Interviewer: A phenylalanine in the target's C-terminal loop marks this site. The target is a type II RES/Xre toxin-antitoxin system antitoxin from Acidobacteriaceae: MSSATTASTAHASENFAYDWKAVEKGIPLSALEKFSAYSDISMKELLEVVIPPRTLKHRRERKEPLSLDESDRLARVARIYELAVRVYGDRDDGREWLTGPKKRFEGRTALSMLRSESGQRVVEEFLYQIDEGVFA

The binder is a nanobody, numbered sequentially, that starts as: QVQLVESGGGLVQAGGSLRLSCAASGFTSRIVVMAWYRQAPGKEREWVAAIINSSGKIKYADSVKGRFTISRDNAKNTVYLQMNSLKPEDTAVYYCYVLDGDEYWGQGTQVTVSA

Folding the sequences together gives this model.
């Protein structure tokens, strides 16, 4: 019998709650891969919201962090991910909800709605409705 | 083929009890929420009670707390609503609701509470 690993908890100490100072300074590029591994949201899915792949390649070549806008989008994704996990009760349920297409979002994933602040508000409102027990 | 089959509605006098059932089948994705809603004549549909299946967390609308109990049978994907101390204002069509990533509604079952 293979031993159960602590790999799923290896990132329990990771802090993905980025405040305004972290965003303004520019979040390190490594945070993308770390968050992907932690959340099990694919890099492809993250890059569709946070930073175009060609731009990421450019940032890596110049050894630059994420820009202000890119850092803000990663922080938004991380915050909404944690809210979904809290509402849905575990990381797999939270992730599956966030990455699956929704009729409520006209076939978009909740993750893709996070490209804009207005899309984020729609997603947040739905999650808070579940959390508060007010299912509309 | 997704199916939600409600049963257990009927006519009952105030103070009485009814037990609603909703059997869910045909789901290929994990069911995340099972809930009951109701719609009284001339009113909008309103939420009544819910179970978040992954955690077992249970929530009730204030109007039914202490009188209604939601429960589930894990093996059968069936959710129940035990309705006690029924009042005329509980008269409504009761709908089963299931969330797996999309939202699904049952056909509804009538509950009528006479004074």
């Amino acid at each position: 019998m293979s031993s159960a690993t602590t790999a799923s908890t290896a990132h329990a100490s990771e802090n993905f709650a980025y405040d305004w100072k972290a965003v303004e300074k520019g979040i390190p590029l490594s945070a993308l891969e770390k968050f992907s591994a932690y959340s099990d949201i694919s890099m492809k899915e993250l890059l569709e919201v946070v930073i175009p792949p060609r731009t990421l390649k450019h940032r890596r070549e110049r050894k630059e962090p994420l820009s202000l806008d890119e850092s803000d989008r990663l922080a938004r994704v991380a915050r909404i991910y944690e809210l979904a996990v809290r509402v849905y009760g575990d990381r797999d349920d939270g992730r599956e909800w966030l990455t699956g297409p929704k009729k409520r979002f006209e076939g978009r994933t909740a993750l893709s709605m996070l490209r804009s602040e207005s899309g984020q508000r729609v997603v947040e409102e739905f999650l808070y409705q579940i959390d508060e027990g007010v299912f509309a | 083929q997704v199916q939600l089959v409600e049963s257990g509605g009927g006519l009952v006098q105030a103070g009485g009890s009814l037990r609603l059932s909703c059997a869910a089948s045909g789901f290929t994705s994990r069911i995340v929420v099972m809930a009951w809603y109701r719609q009284a004549p001339g009113k909008e549909r309103e939420w009544v009670a819910a179970i978040i299946n992954s955690s077992g967390k249970i929530k009730y609308a204030d109007s039914v707390k202490g009188r209604f109990t939601i429960s589930r049978d894990n093996a059968k994907n069936t959710v129940y609503l035990q309705m006690n101390s029924l009042k005329p204002e509980d008269t409504a069509v009761y709908y089963c609701y299931v969330l797996d990533g999309d939202e699904y509604w049952g056909q509804g079952t009538q509950v009528t509470v006479s004074a």

How do they meet?

Designer: Binder Val33, Trp47 and Ala50 surround that residue, Phe135, while binder Val32 and Leu99 rest against target Tyr88. All structures and outcomes here are computed rather than measured.

Interviewer: The first round is Leu99Ile, changing that CDR3 contact with target Tyr88. Stronger or weaker?

Designer: Stronger, by prediction, so it becomes the template, the design that later substitutions build on. Isoleucine meets target Phe126 and Ile130 instead, and its shape probably suits that hydrophobic helix face.

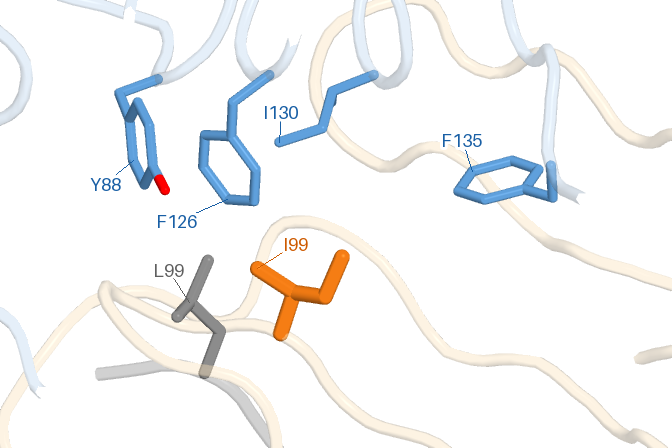
Leu99Ile (old side chain gray, new orange) with target Tyr88, Phe126 and Ile130 in blue. The close-ups each come from a single predicted structure, whose polar contacts are dashed; the text goes by what most predictions agree on, which may be fewer bonds.

Interviewer: Ile99Glu puts a charge where the binder touches target Phe126 and Ile130. True or false: this favors binding.

Designer: False; predicted binding weakens, and the template stays. No reliable pose emerges, plausibly because burying a carboxylate against nonpolar residues is costly.

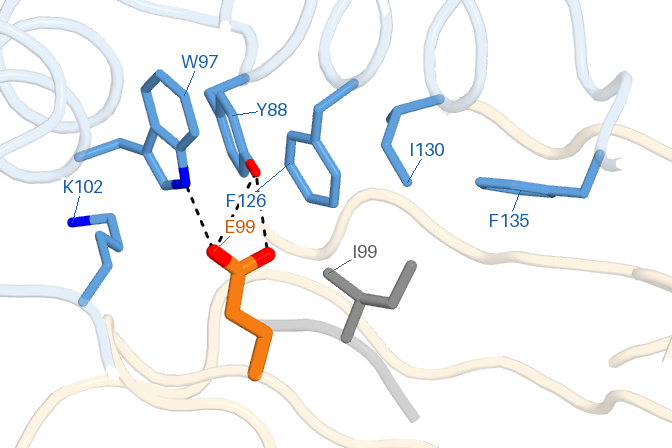
Ile99Glu with target Phe126, Ile130 and Phe135.

Interviewer: CDR3's Asp102 lies against target Lys102 and Lys103, hydrogen-bonding to the latter's backbone. Would you expect Asp102Ala to help?

Designer: No, it is predicted to hinder engagement and is dropped. The binder's placement becomes uncertain, and the likely loss is an acidic hydrogen-bond acceptor beside a basic loop.

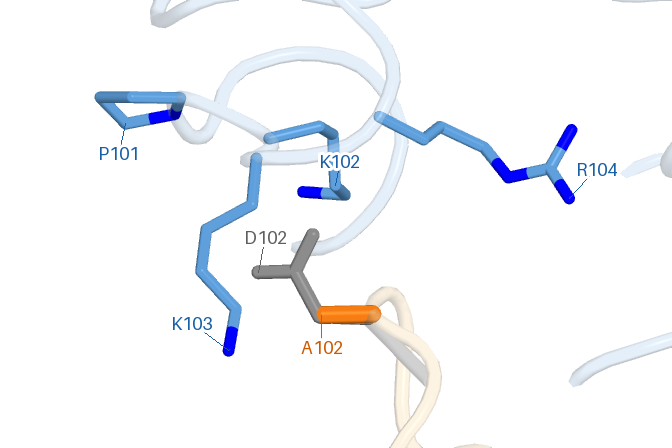
Asp102Ala, overlaid on the earlier pose, with target Lys102 and Lys103.

Interviewer: In CDR2, Ile52 contacts target Phe135 and Lys57 grazes target Asp131. Is Ile52Leu/Lys57Tyr stronger or weaker?

Designer: Weaker in the prediction, so neither is kept. With no dependable pose and two changes, the cause is unclear.

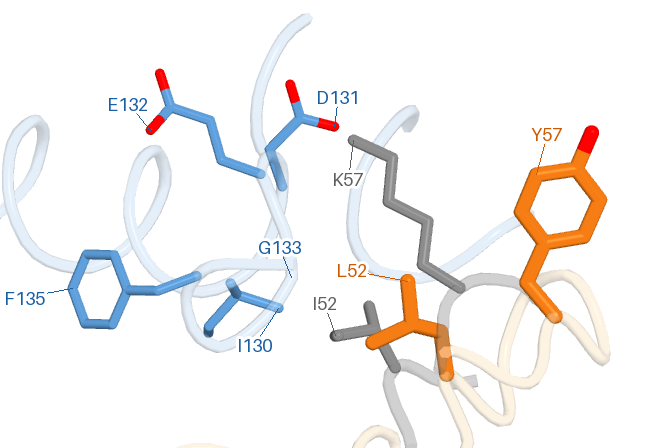
Ile52Leu/Lys57Tyr with target Asp131, Glu132 and Phe135.

Interviewer: Asp102Trp replaces the aspartate beside target Lys102 and Lys103 with a large aromatic. True or false: binding benefits.

Designer: False; computed binding suffers, and aspartate stays. The complex is poorly defined. Since small and large replacements both lose, the carboxylate itself probably matters.

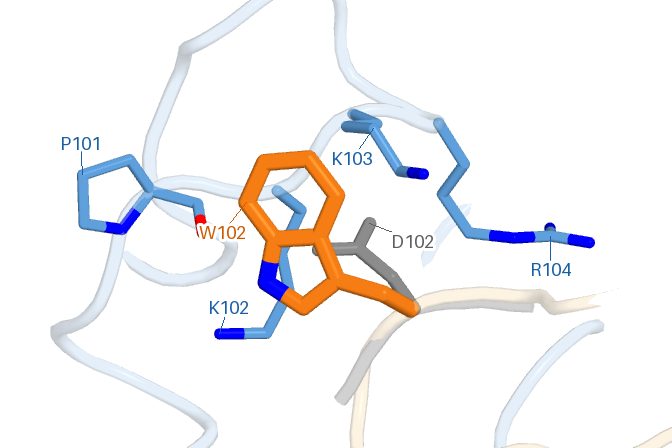
Asp102Trp, overlaid on the earlier pose, with target Lys102, Lys103 and Arg104.

Interviewer: Ile52Ser/Asp100Asn alters a contact with target Phe135 and a CDR3 residue whose backbone hydrogen-bonds to target Tyr88. Should that help?

Designer: No, modelled engagement falls, and the template stands. No convincing arrangement appears. Losing nonpolar surface at binder position 52 may contribute, but the pair hides which change hurts.

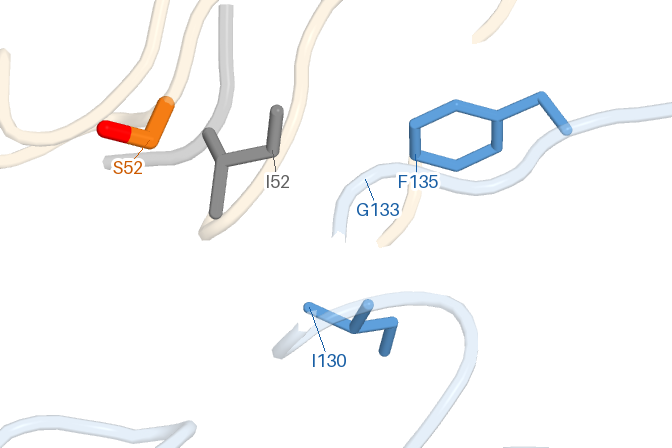
Ile52Ser, overlaid on the earlier pose, with target Ile130, Gly133 and Phe135.

Interviewer: CDR2's Ser54 hydrogen-bonds to the backbone of target Val87. Stronger or weaker with Ser54Thr?

Designer: Predicted stronger, and it joins the template. Threonine keeps the bond and also nestles against target Val87, Tyr88 and Gly89, probably thanks to its extra methyl group.

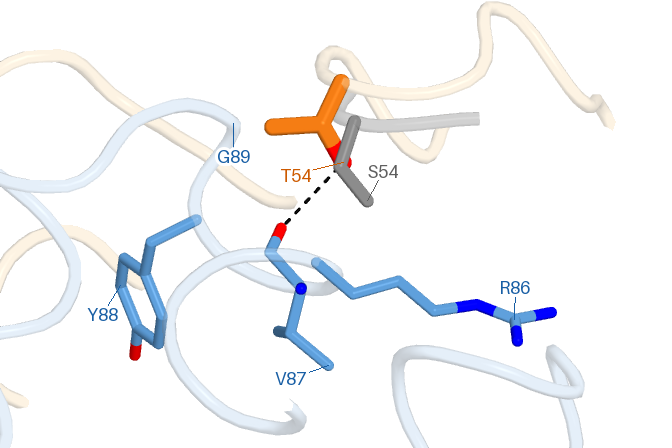
Ser54Thr with target Val87, Tyr88 and Gly89.

Interviewer: CDR1's Val33 touches target Ile130 and Phe135, while CDR3's Tyr97 just reaches target Arg104. True or false: Val33Trp/Tyr97Asp favors binding.

Designer: False; predicted binding is far worse, and both are discarded. There is no trustworthy pose. Tryptophan may crowd the interface, or aspartate may disturb the binder's own packing.

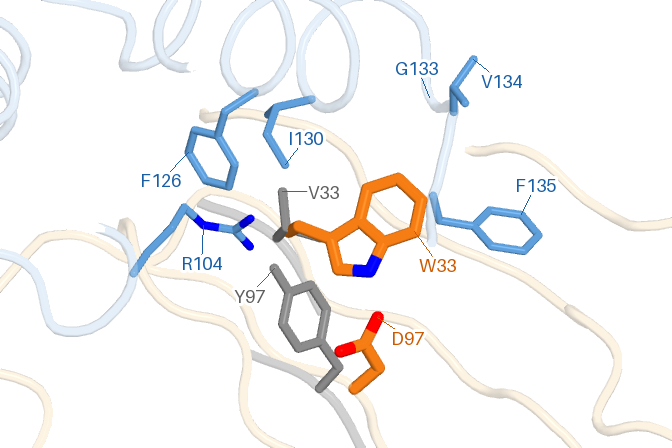
Val33Trp/Tyr97Asp with target Arg104, Ile130 and Phe135.

Interviewer: Would Ile99Thr, at the contact with target Phe126 and Ile130, help engagement?

Designer: No, it is expected to hinder it, so isoleucine remains. Threonine only brushes those residues, and binder Gly101 loses its hydrogen bond to target Trp97, despite new contacts with target Lys103 and Arg104. Branching alone seems insufficient without nonpolar bulk.

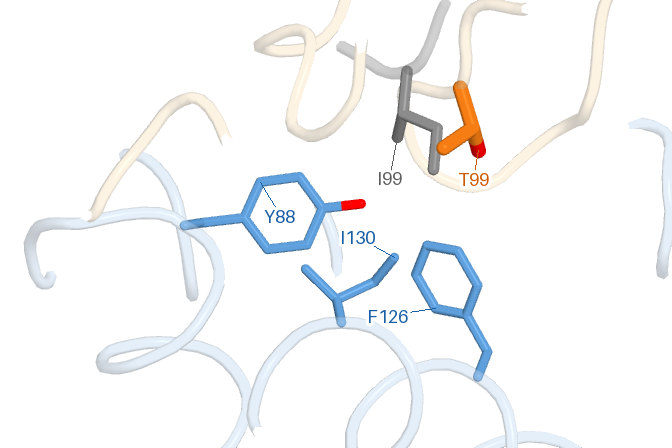
Ile99Thr with target Tyr88, Phe126 and Ile130.

Interviewer: Val32Phe enlarges the CDR1 residue resting on target Tyr88. Stronger or weaker?

Designer: Weaker, as modelled, and valine stays. The ring adds contacts with target Asp93, Glu96 and Trp97, but the binder shifts: its Val33 leaves target Ile130 and Phe135, and its Ala50 leaves Phe135 too. That loss probably outweighs the gain.

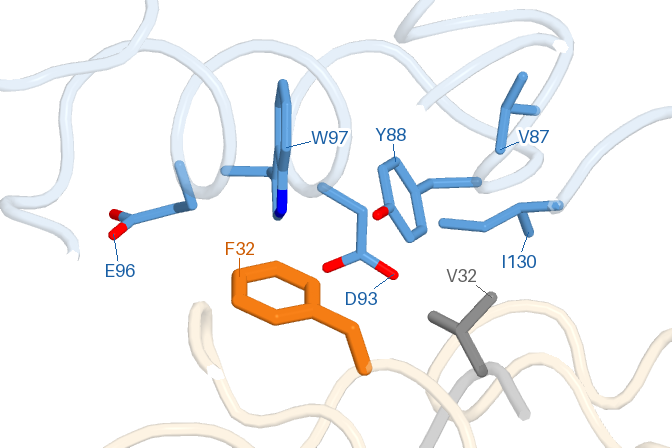
Val32Phe with target Tyr88, Asp93, Glu96 and Trp97.

Interviewer: CDR2's Asn53 has no consistent target contact, and binder Asp100 has that backbone bond to target Tyr88. True or false: Asn53Leu/Asp100Asn favors binding.

Designer: True, by prediction, and both enter the template. Leucine finds no steady partner, asparagine only skims target Tyr88, and binder Asp102 loses its packing against target Lys102. The contacts don't explain the gain, and neither substitution can be credited alone.

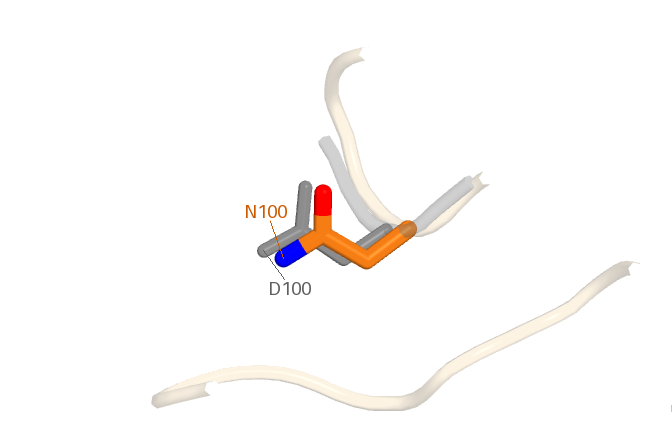
Asp100Asn, with no target residue near enough to draw.

Interviewer: CDR2's Ser55 also lacks a regular partner. Would you expect Ser55Lys to help?

Designer: No, predicted engagement is about the same, so serine stays. Lysine forms a salt bridge with target Asp131, and other contacts are traded, mostly around target Phe135. Gains and losses may cancel.

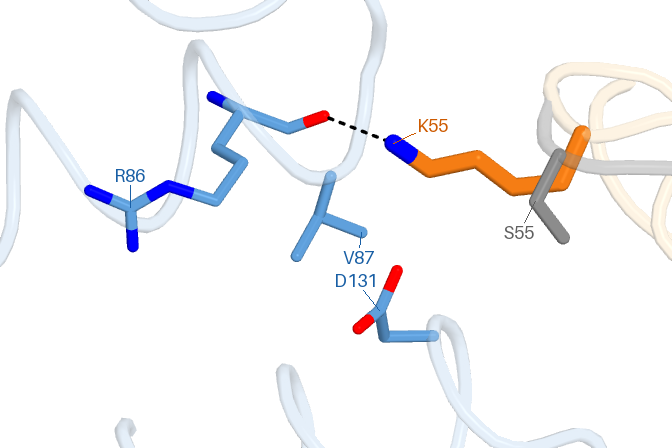
Ser55Lys with target Arg86, Val87 and Asp131.

Interviewer: CDR3's Gly101 hydrogen-bonds through its backbone to target Trp97. Does Gly101Met make a stronger or weaker binder?

Designer: Far stronger in the prediction, and it is carried forward. Methionine lies against target Tyr88, Asp93, Glu96 and Trp97, while its backbone now bonds to target Lys102. Binder Asp102 and Glu103 also gain contacts along the basic loop. A flexible nonpolar chain probably fills space that glycine leaves empty. Val32Phe reaches the same patch, so the position it is approached from may matter.

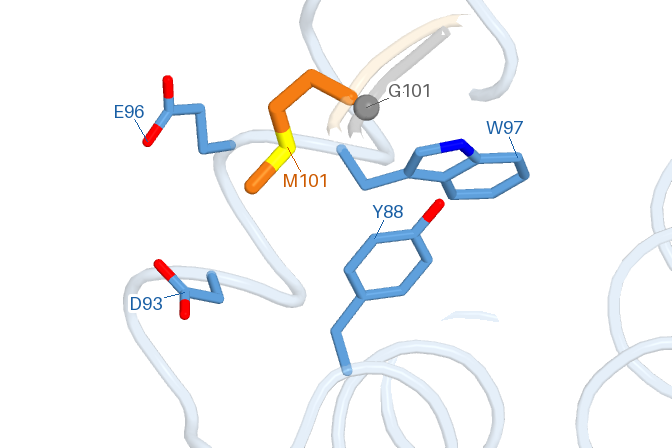
Gly101Met with target Tyr88, Asp93, Glu96 and Trp97.

Interviewer: Binder Ile52 now touches target Gly133 and Phe135, while binder Thr54 bonds to target Val87's backbone and contacts Tyr88. True or false: Ile52Asn/Thr54Leu favors binding.

Designer: True; computed binding improves, and the template takes both. Asparagine hydrogen-bonds to target Ile130's backbone, while leucine keeps the Tyr88 contact without the Val87 bond. Binder Trp47 adds target Val134 and Ala136, and binder Ala50 adds Gly133. A closer fit to the target's tail may explain it, though neither substitution is isolated.

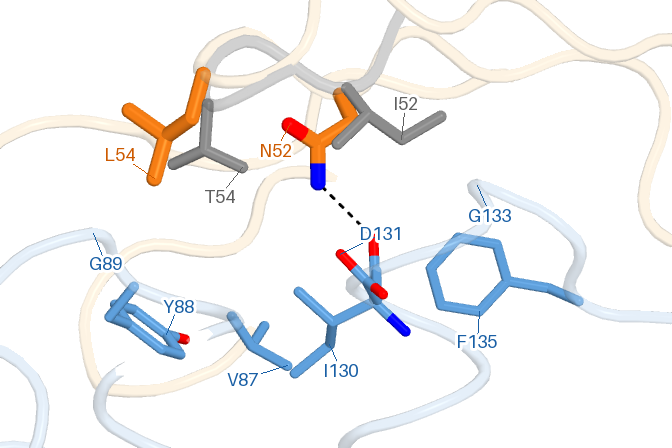
Ile52Asn/Thr54Leu with target Val87, Tyr88, Ile130 and Phe135.

Interviewer: Binder Ser55 now lightly touches target Asp131. Would Ser55Thr help?

Designer: No, modelled engagement seems unaffected, and the template is unchanged. Threonine makes similarly faint contact, and binder Lys59 loses a hydrogen bond to target Glu132's backbone. The added methyl apparently finds little to hold.

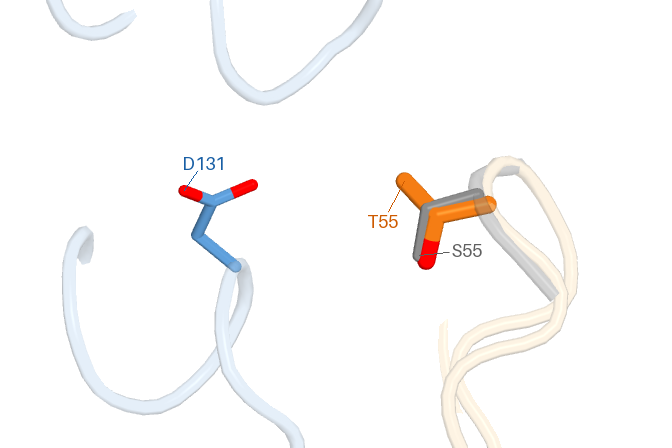
Ser55Thr with target Asp131.

Interviewer: Which design comes out best?

Designer: The one carrying Ile52Asn/Asn53Leu/Ser54Leu/Leu99Ile/Asp100Asn/Gly101Met, predicted to bind far better than the start, with a confidently modelled interface: QVQLVESGGGLVQAGGSLRLSCAASGFTSRIVVMAWYRQAPGKEREWVAAINLLSGKIKYADSVKGRFTISRDNAKNTVYLQMNSLKPEDTAVYYCYVINMDEYWGQGTQVTVSA

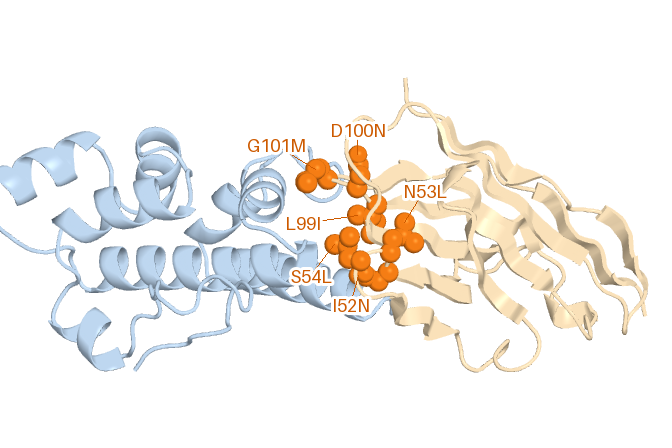
The final complex, target pale blue and binder pale orange, with side chains that differ from the start as orange spheres.

Interviewer: So what does this target want from a binder?

Designer: The predictions favor covering two nonpolar patches together. Target Phe126, Ile130 and Phe135 take binder Ile99, with compact Val33 and Ala50 and aromatic Trp47 and Tyr97 around Phe135. Target Tyr88 and Trp97 take a long, flexible Met101, with binder Val32 and Leu54 also on Tyr88.

Polar partners line the rim. Binder Asp102 and Glu103 face the target's Lys102 to Arg104 loop, binder Arg30 pairs with target Asp90 and Asp93, and binder Lys57 and Lys59 pair with target Glu132. Binder Asn52 adds a hydrogen bond to the target's backbone.

The predictions disfavor polar or charged residues at binder position 99, losing the aspartate at 102, and large aromatics at 32 and possibly 33. New contacts seem worthwhile when the packing around target Phe135 survives.